The target was the glycine cleavage system H protein from Porphyromonas gingivalis, a small protein of the family that carries a lipoyl group between the enzymes that break down glycine.

Target sequence: MKTPAELKYSKDHEWARQEGDVVFIGITDYAQGELGEIVYVDVTTEGETLEADEVFGSIEAVKTVSDLMMPIAGEVLEVNPDLEEQPELVNSDPYGAGWIIKVKAANAADFDNLLSAAEYEKLIAQ

The starting design was a 93-residue minibinder: SPDEEAKAIAEALKDMSPEEIVEVIKKYPELIKKIVKHIFELFKSRRMLRRIYVAIEEQLEKSELAKKIYRAFRQQMKKRGISFRALMALPDQ

Structure prediction before any mutation:
């Protein structure tokens, strides 16, 4: 189970990677393992501005459906188009090709307030 | 053509149970997306679409083809603005 040290994390098991003016968001390797095989990713909020902890979509696995939560406030710039035909990328490459949304953060400082990899590892160890 | 074949298959499905419909679609893995598209074009009943959805869902653990059918079904729902919640909340009347 991987928790890349360079990423930030939320208590709801989303990861965030800052790249210039945008933040990429997906679910952690822990979360995809707990959900099992993902069959559909439903995001209809592209173009909307959402608050932290607001639901931006849902992830549909064989066994369950789970909400996807904004780790930071911002505008949903893009939904990963590859997930339309290949939702299993979330299972096989959660931190790379399995990214879900790009966000323009409402407040750049919000990224720094997310959990570090060490803090997230403590969270999921319990 | 593949689209004409998928349409003919979907027309034949109108008299079948939801479970039979899923089993027939599994026989044509290369046509899944096209058959599902034609199901949404030909079947007018939201209740019947709900029943087909439930039949697909019941097979997700057991069948890789059911997972492909599920994805195609959800894609058609999204394209047509049919929410998952609205479909599953339909009254039986």
């Amino acid at each position: 189970m991987k928790t890349p040290a360079e990423l930030k994390y939320s208590k709801d098991h989303e990861w965030a990677r800052q790249e210039g003016d945008v933040v990429f968001i997906g679910i952690t390797d822990y979360a995809q393992g707990e959900l099992g095989e993902i069959v559909y990713v439903d995001v209809t909020t592209e173009g909307e501005t959402l608050e932290a902890d607001e639901v931006f979509g849902s992830i549909e696995a064989v066994k369950t459906v789970s909400d996807l939560m904004m780790p930071i406030a911002g505008e949903v710039l893009e939904v990963n188009p590859d997930l339309e035909e290949q939702p299993e990328l979330v299972n096989s490459d959660p931190y790379g090709a399995g990214w879900i949304i790009k966000v323009k953060a409402a407040n750049a400082a919000d990224f720094d307030n997310l959990l570090s990899a060490a803090e997230y590892e403590k969270l999921i160890a319990q | 053509s593949p689209d004409e074949e998928a349409k003919a298959i979907a027309e034949a499905l109108k008299d079948m149970s939801p479970e039979e419909i899923v089993e027939v679609i599994k026989k044509y893995p290369e046509l899944i997306k096209k058959i599902v598209k034609h199901i949404f074009e030909l079947f007018k009943s939201r209740r019947m679409l709900r029943r087909i959805y439930v039949a697909i869902e019941e097979q997700l653990e057991k069948s890789e083809l059911a997972k492909k059918i599920y994805r195609a079904f959800r894609q058609q729902m999204k394209k047509r603005g049919i929410s998952f919640r609205a479909l599953m909340a339909l009254p039986d009347q």

The site covered target strand residues V39, Y40, D42, S58, E60, V65 and D67, loop residues E37, V43, T44, V62 and K63, and helical residues E84, E85 and P87, a mix of acidic and hydrophobic side chains. Every structure and every effect on binding described here was computed, and none was measured. Each variant was made from the running best and compared with it. Replacements always refer to the binder.

The first variant combined K to Y at position 33, E to S at position 61 and E to R at position 64. It scored far below the starting design. Binder K33 had formed a salt bridge with target E85, binder E61 had rested against target V62, and binder E64 had sat near the like charge of target E37. An arginine beside E37 looked sensible on paper, but the variant had no reliable docked position. Losing the contacts at 33 or 61 may have outweighed any gain, though the three effects could not be separated.

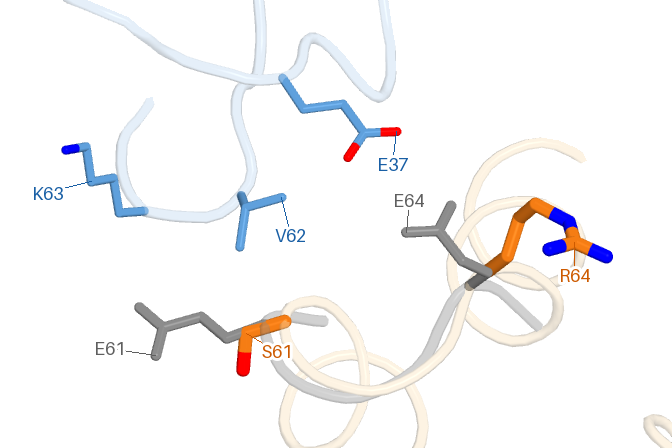
E to S at position 61 and E to R at position 64 near target E37, V62 and K63, with old side chains in gray, new ones in orange and target residues in blue. The close-ups each come from a single predicted structure, whose polar contacts are dashed; a bond that most other predictions lack is treated as absent in the text.

With K to L at position 78, predicted binding was far weaker. This lysine in helix 5 had only grazed target Y40 and V43, yet with leucine the complex could not be modelled with confidence. A long, positive side chain probably suited the acidic surroundings better than a branched hydrocarbon, although such light contacts hardly explained the size of the drop.

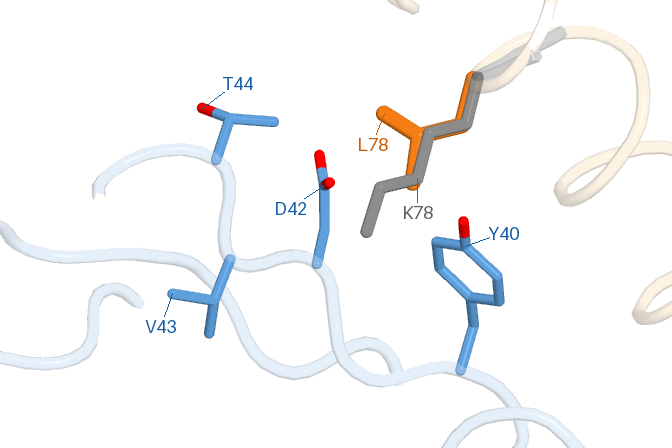
K to L at position 78, overlaid on the earlier design's pose, with target Y40, D42, V43 and T44.

L to A at position 65 left predicted binding about the same. Neither side chain at this helix 5 position made lasting contact with the target. Binder Y70 gained packing against target Y40, and binder R71 against target E85, without a clear benefit. The starting design remained the running best.

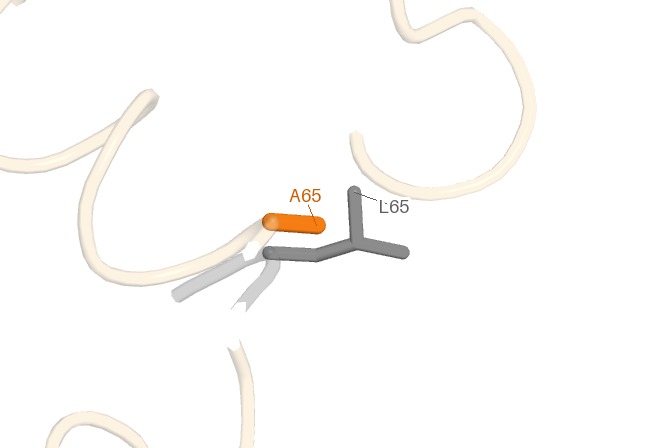
L to A at position 65, with no target residue close enough to be drawn.

For Q to T at position 75, the predicted effect was strongly negative. The glutamine, on helix 5, had lain against target E84 and hydrogen-bonded to its backbone. With threonine, no dependable binding arrangement emerged. Threonine is shorter and branches close to the backbone, so it probably could not reach the same partner, and it is also less comfortable in a helix.

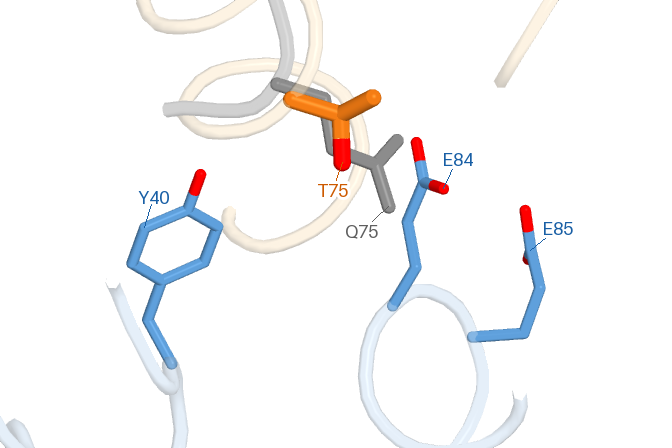
Q to T at position 75, with target Y40, E84 and E85.

The next variant carried R to L at position 46, K to Q at position 62 and S to D at position 83, and it scored above the running best. Position 46 lay in helix 4 and the other two in loops, and none touched the target consistently before or after. The contacts therefore offered no explanation, and no single replacement could be credited. All three were carried forward.

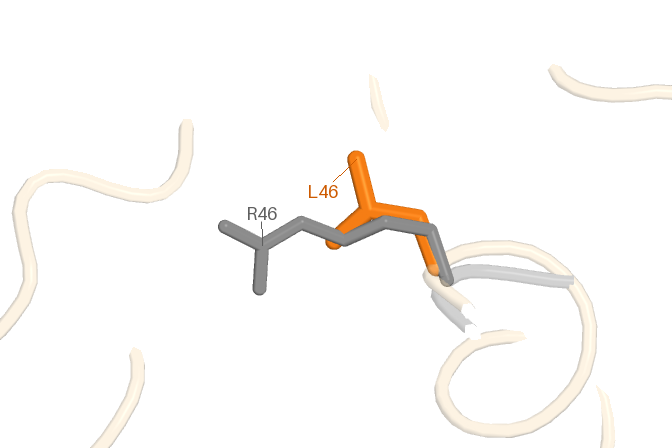
R to L at position 46, with no target residue within drawing range.

Predicted binding became far weaker with R to Y at position 74, K to I at position 78 and R to K at position 85. Binder R74 had packed against target Y40 while forming salt bridges with target D42 and E60. Binder K78 had by now been hydrogen-bonding to the backbone of target V43, and binder R85 had brushed target D67. The variant found no convincing placement. Tyrosine cannot pair with acids as arginine does, and isoleucine has no side-chain donor, so either loss was a plausible cause. The latter echoed the earlier result with leucine at 78.

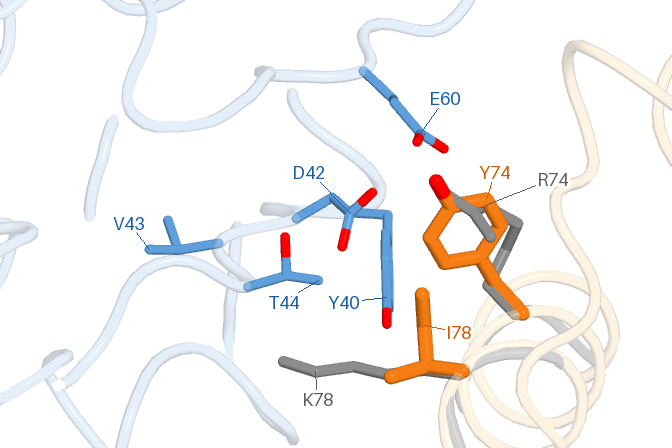
R to Y at position 74 and K to I at position 78, overlaid on the earlier design's pose, with target Y40, D42, V43, T44 and E60.

K to E at position 68 had a positive predicted effect and was kept. Neither residue held a contact with the target, but binder R71, about one turn along helix 5, gained packing and a salt bridge with target E85. Replacing a nearby positive charge with a negative one may have steadied the helix or helped orient that arginine.

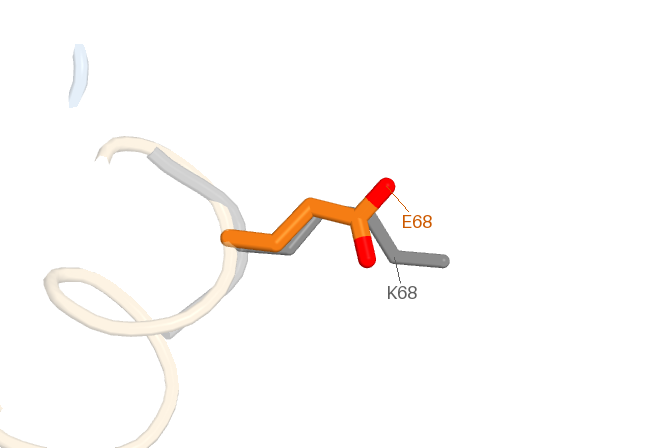
K to E at position 68, with no target residue near enough to be shown.

After Y to M at position 53, predicted binding was stronger, and this variant became the running best. The position, in helix 4, stayed clear of the target in both designs. What changed was that binder F84, in helix 6, came to rest against target E60. The flexible methionine may have let the binder's helices settle differently.

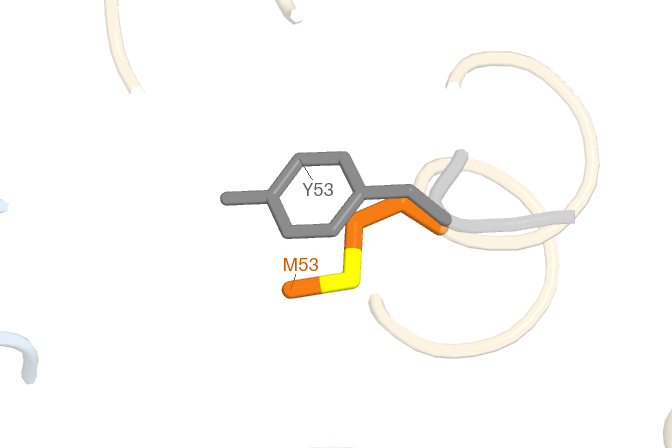
Y to M at position 53, with no target residue close enough to be drawn.

A variant with K to D at position 34, R to E at position 51 and E to K at position 68 scored far below the running best. None of these positions engaged the target steadily, with old or new residues. Binder F84 lost its contact with target E60, while binder R71 picked up one with target V39. The variant undid the helpful replacement at 68 and reversed two other charges, which could have disturbed the binder's own helices, but the share of each was unknown.

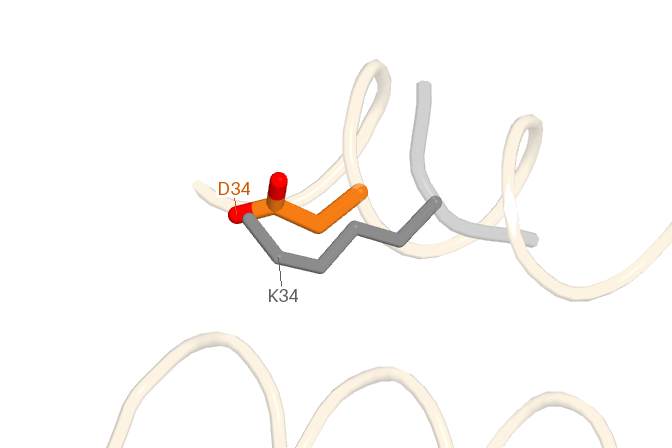
K to D at position 34, with no target residue within drawing range.

The predicted effect of R to H at position 71 was large and negative. Histidine kept the arginine's packing against target E85 and P87 and added a hydrogen bond to the backbone of target E84. Around it, however, binder Y70 lost its packing on target Y40 and binder Q75 its packing on target E84. Binder K78 traded its bond to the backbone of target V43 for a salt bridge with target E84. The shorter, mostly neutral ring seemed to shift how helix 5 sat, and the new contacts did not compensate.

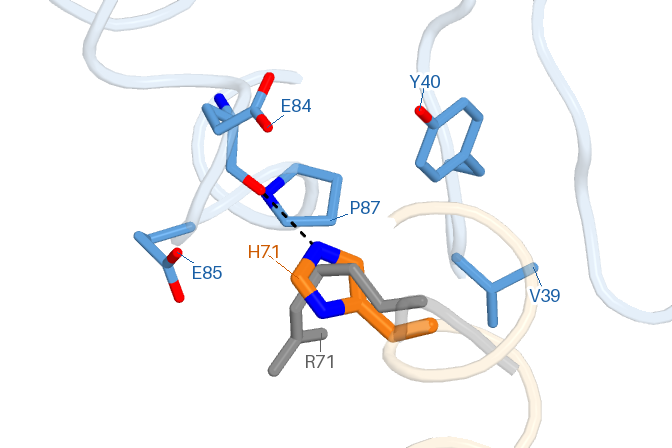
R to H at position 71, with target V39, Y40, E84, E85 and P87.

Together, L to F at position 60, E to Q at position 61 and Q to L at position 75 made predicted binding far weaker. Binder L60 and E61 had both packed against target V62, whereas their replacements only skimmed the surface. Leucine at 75 lay against target Y40 and E84 but could not make the glutamine's hydrogen bonds to the target's E84 backbone and E85. Binder F84 also left target E60, and binder R71 gained contact with target V39. Both the looser fit and the lost hydrogen bonds could have contributed.

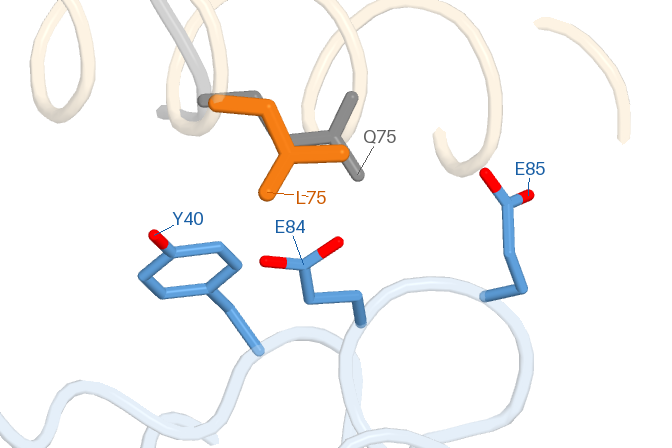
Q to L at position 75, with target Y40, E84 and E85.

L to M at position 60 scored level with the running best and was not kept. Methionine, in helix 4, covered target V62 as leucine had, although binder Y70 lost its packing against target Y40. A flexible hydrophobic side chain of similar size apparently served equally well here.

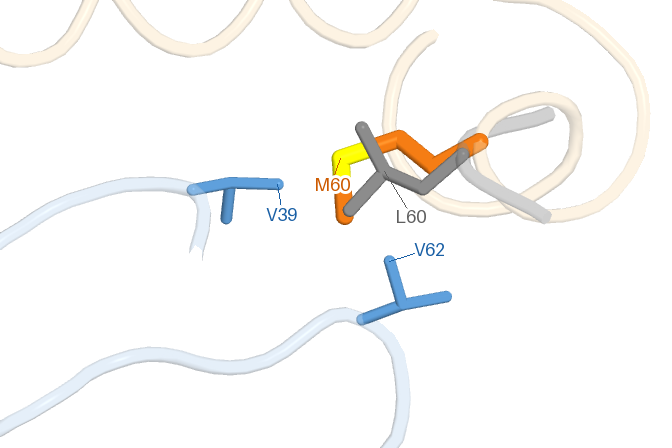
L to M at position 60, with target V39 and V62.

With K to L at position 34, the predicted effect was neutral, and the running best stayed as it was. This helix 3 position had no persistent target contact with either residue, so its positive charge appeared dispensable.

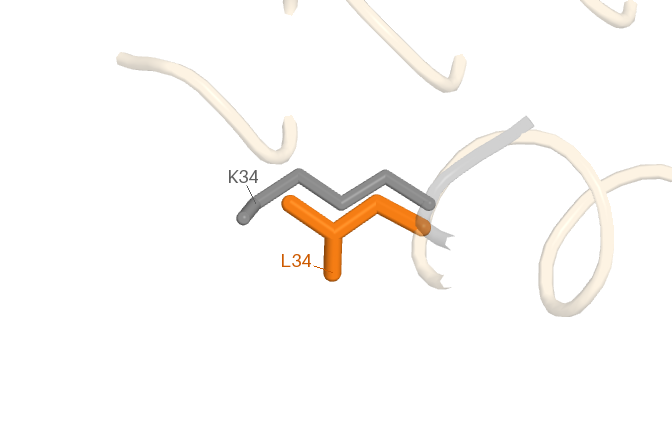
K to L at position 34, with no target residue near enough to be shown.

Another variant joined E to A at position 61, Y to L at position 70 and R to Y at position 74. It scored far below the running best. Binder Y70 had packed against target V39 and Y40 and hydrogen-bonded to target E60, a combination that leucine, lacking a ring and hydroxyl, could not reproduce. The salt bridges of binder R74 and the contact of binder E61 with target V62 were also at stake, and the variant could not be placed reliably. Both variants with tyrosine at 74 had fared badly, but neither isolated it.

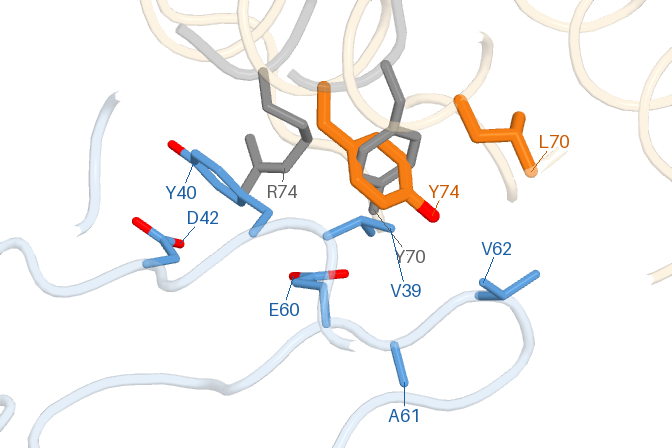
R to Y at position 74 and Y to L at position 70, with target V39, Y40, D42, E60, A61 and V62.

A to E at position 12, E to Q at position 57 and E to D at position 64 together gave stronger predicted binding, and all were carried forward. Positions 12 and 57, in helices 1 and 4, made no regular contact with the target. Aspartate at 64 still sat close to the like charge of target E37. Its shorter side chain might have eased the repulsion, but the contacts did not establish which replacement helped.

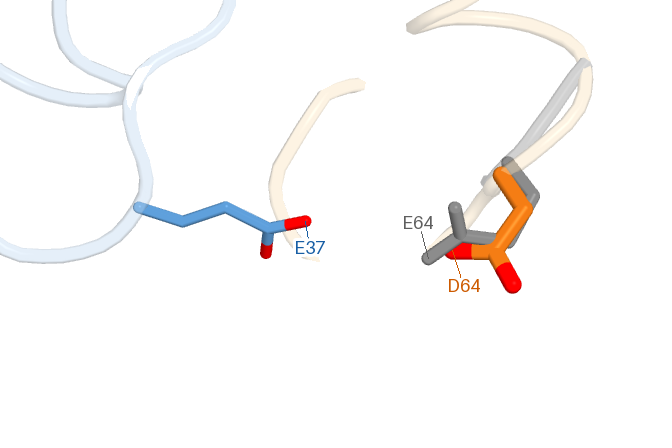
E to D at position 64, with target E37.

K to Q at position 67 scored below the running best. The lysine, on helix 5, had packed against target E37 and V39 and formed a salt bridge with E37. Glutamine kept the V39 contact but offered E37 only a hydrogen bond. The charge probably mattered, particularly with binder D64 near the same target acid.

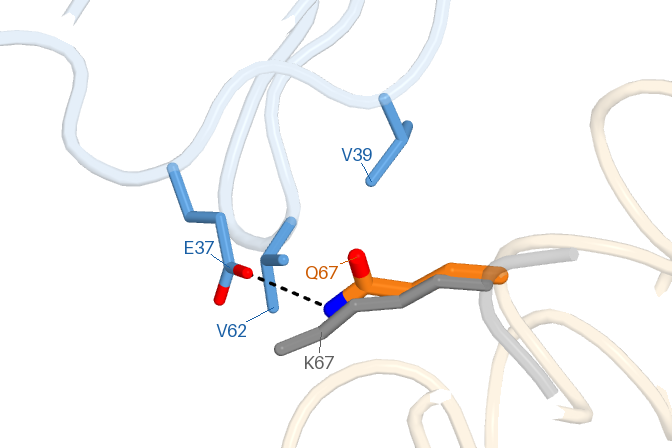
K to Q at position 67, with target E37, V39 and V62.

Q to T at position 75 was tried again on the current running best, and predicted binding was weaker. This time the complex could still be modelled, with threonine only just reaching target Y40 and E84. The glutamine's hydrogen bonds to the target's E84 backbone and E85 were gone, as was the salt bridge between binder R71 and target E85. The penalty was smaller than before, but again suggested that this position needed reach.

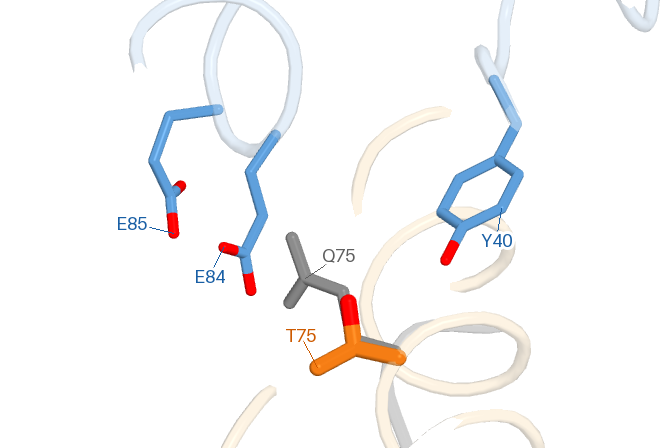
Q to T at position 75, with target Y40, E84 and E85.

The best design overall was the one that added E12, Q57 and D64 to the earlier L46, Q62, D83, E68 and M53. It scored far above the starting design, and its predicted interface was confident.

Final sequence: SPDEEAKAIAEELKDMSPEEIVEVIKKYPELIKKIVKHIFELFKSLRMLRRIMVAIQEQLEQSDLAKEIYRAFRQQMKKRGIDFRALMALPDQ

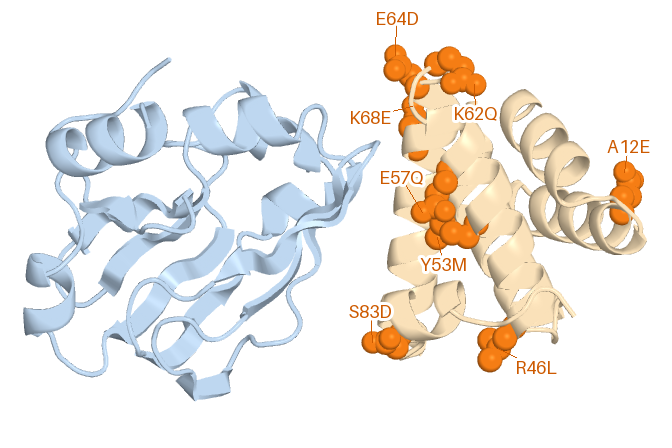
The whole final complex, with the target in pale blue, the binder in pale orange and side chains that differ from the start as orange spheres.

For this target, the predictions favored a helix 5 lined with long, positive or polar side chains. Binder K67 paired with target E37, R71 with target E85 beside P87, and R74 with target D42 and E60. Binder Q75 and K78 donated hydrogen bonds to the target backbone at E84 and V43. Binder Y70 supplied a ring for target V39 and Y40 and a hydroxyl for target E60. Single replacements supported the preferences at 67, 71, 75 and 78, while the case for 70 and 74 rested on contacts and combined variants.

Around that helix, target V62 was suited by leucine or methionine at binder position 60, with binder E61 alongside, bridging to target K63. Binder K33 and R85 reached target E85 and D67, and binder F84 rested on target E60. The predictions argued against shortening the contacting side chains of helix 5, removing their positive charges or trading their hydrogen bonds for hydrophobic bulk. The gains came with those residues left intact and with replacements beside or away from the interface.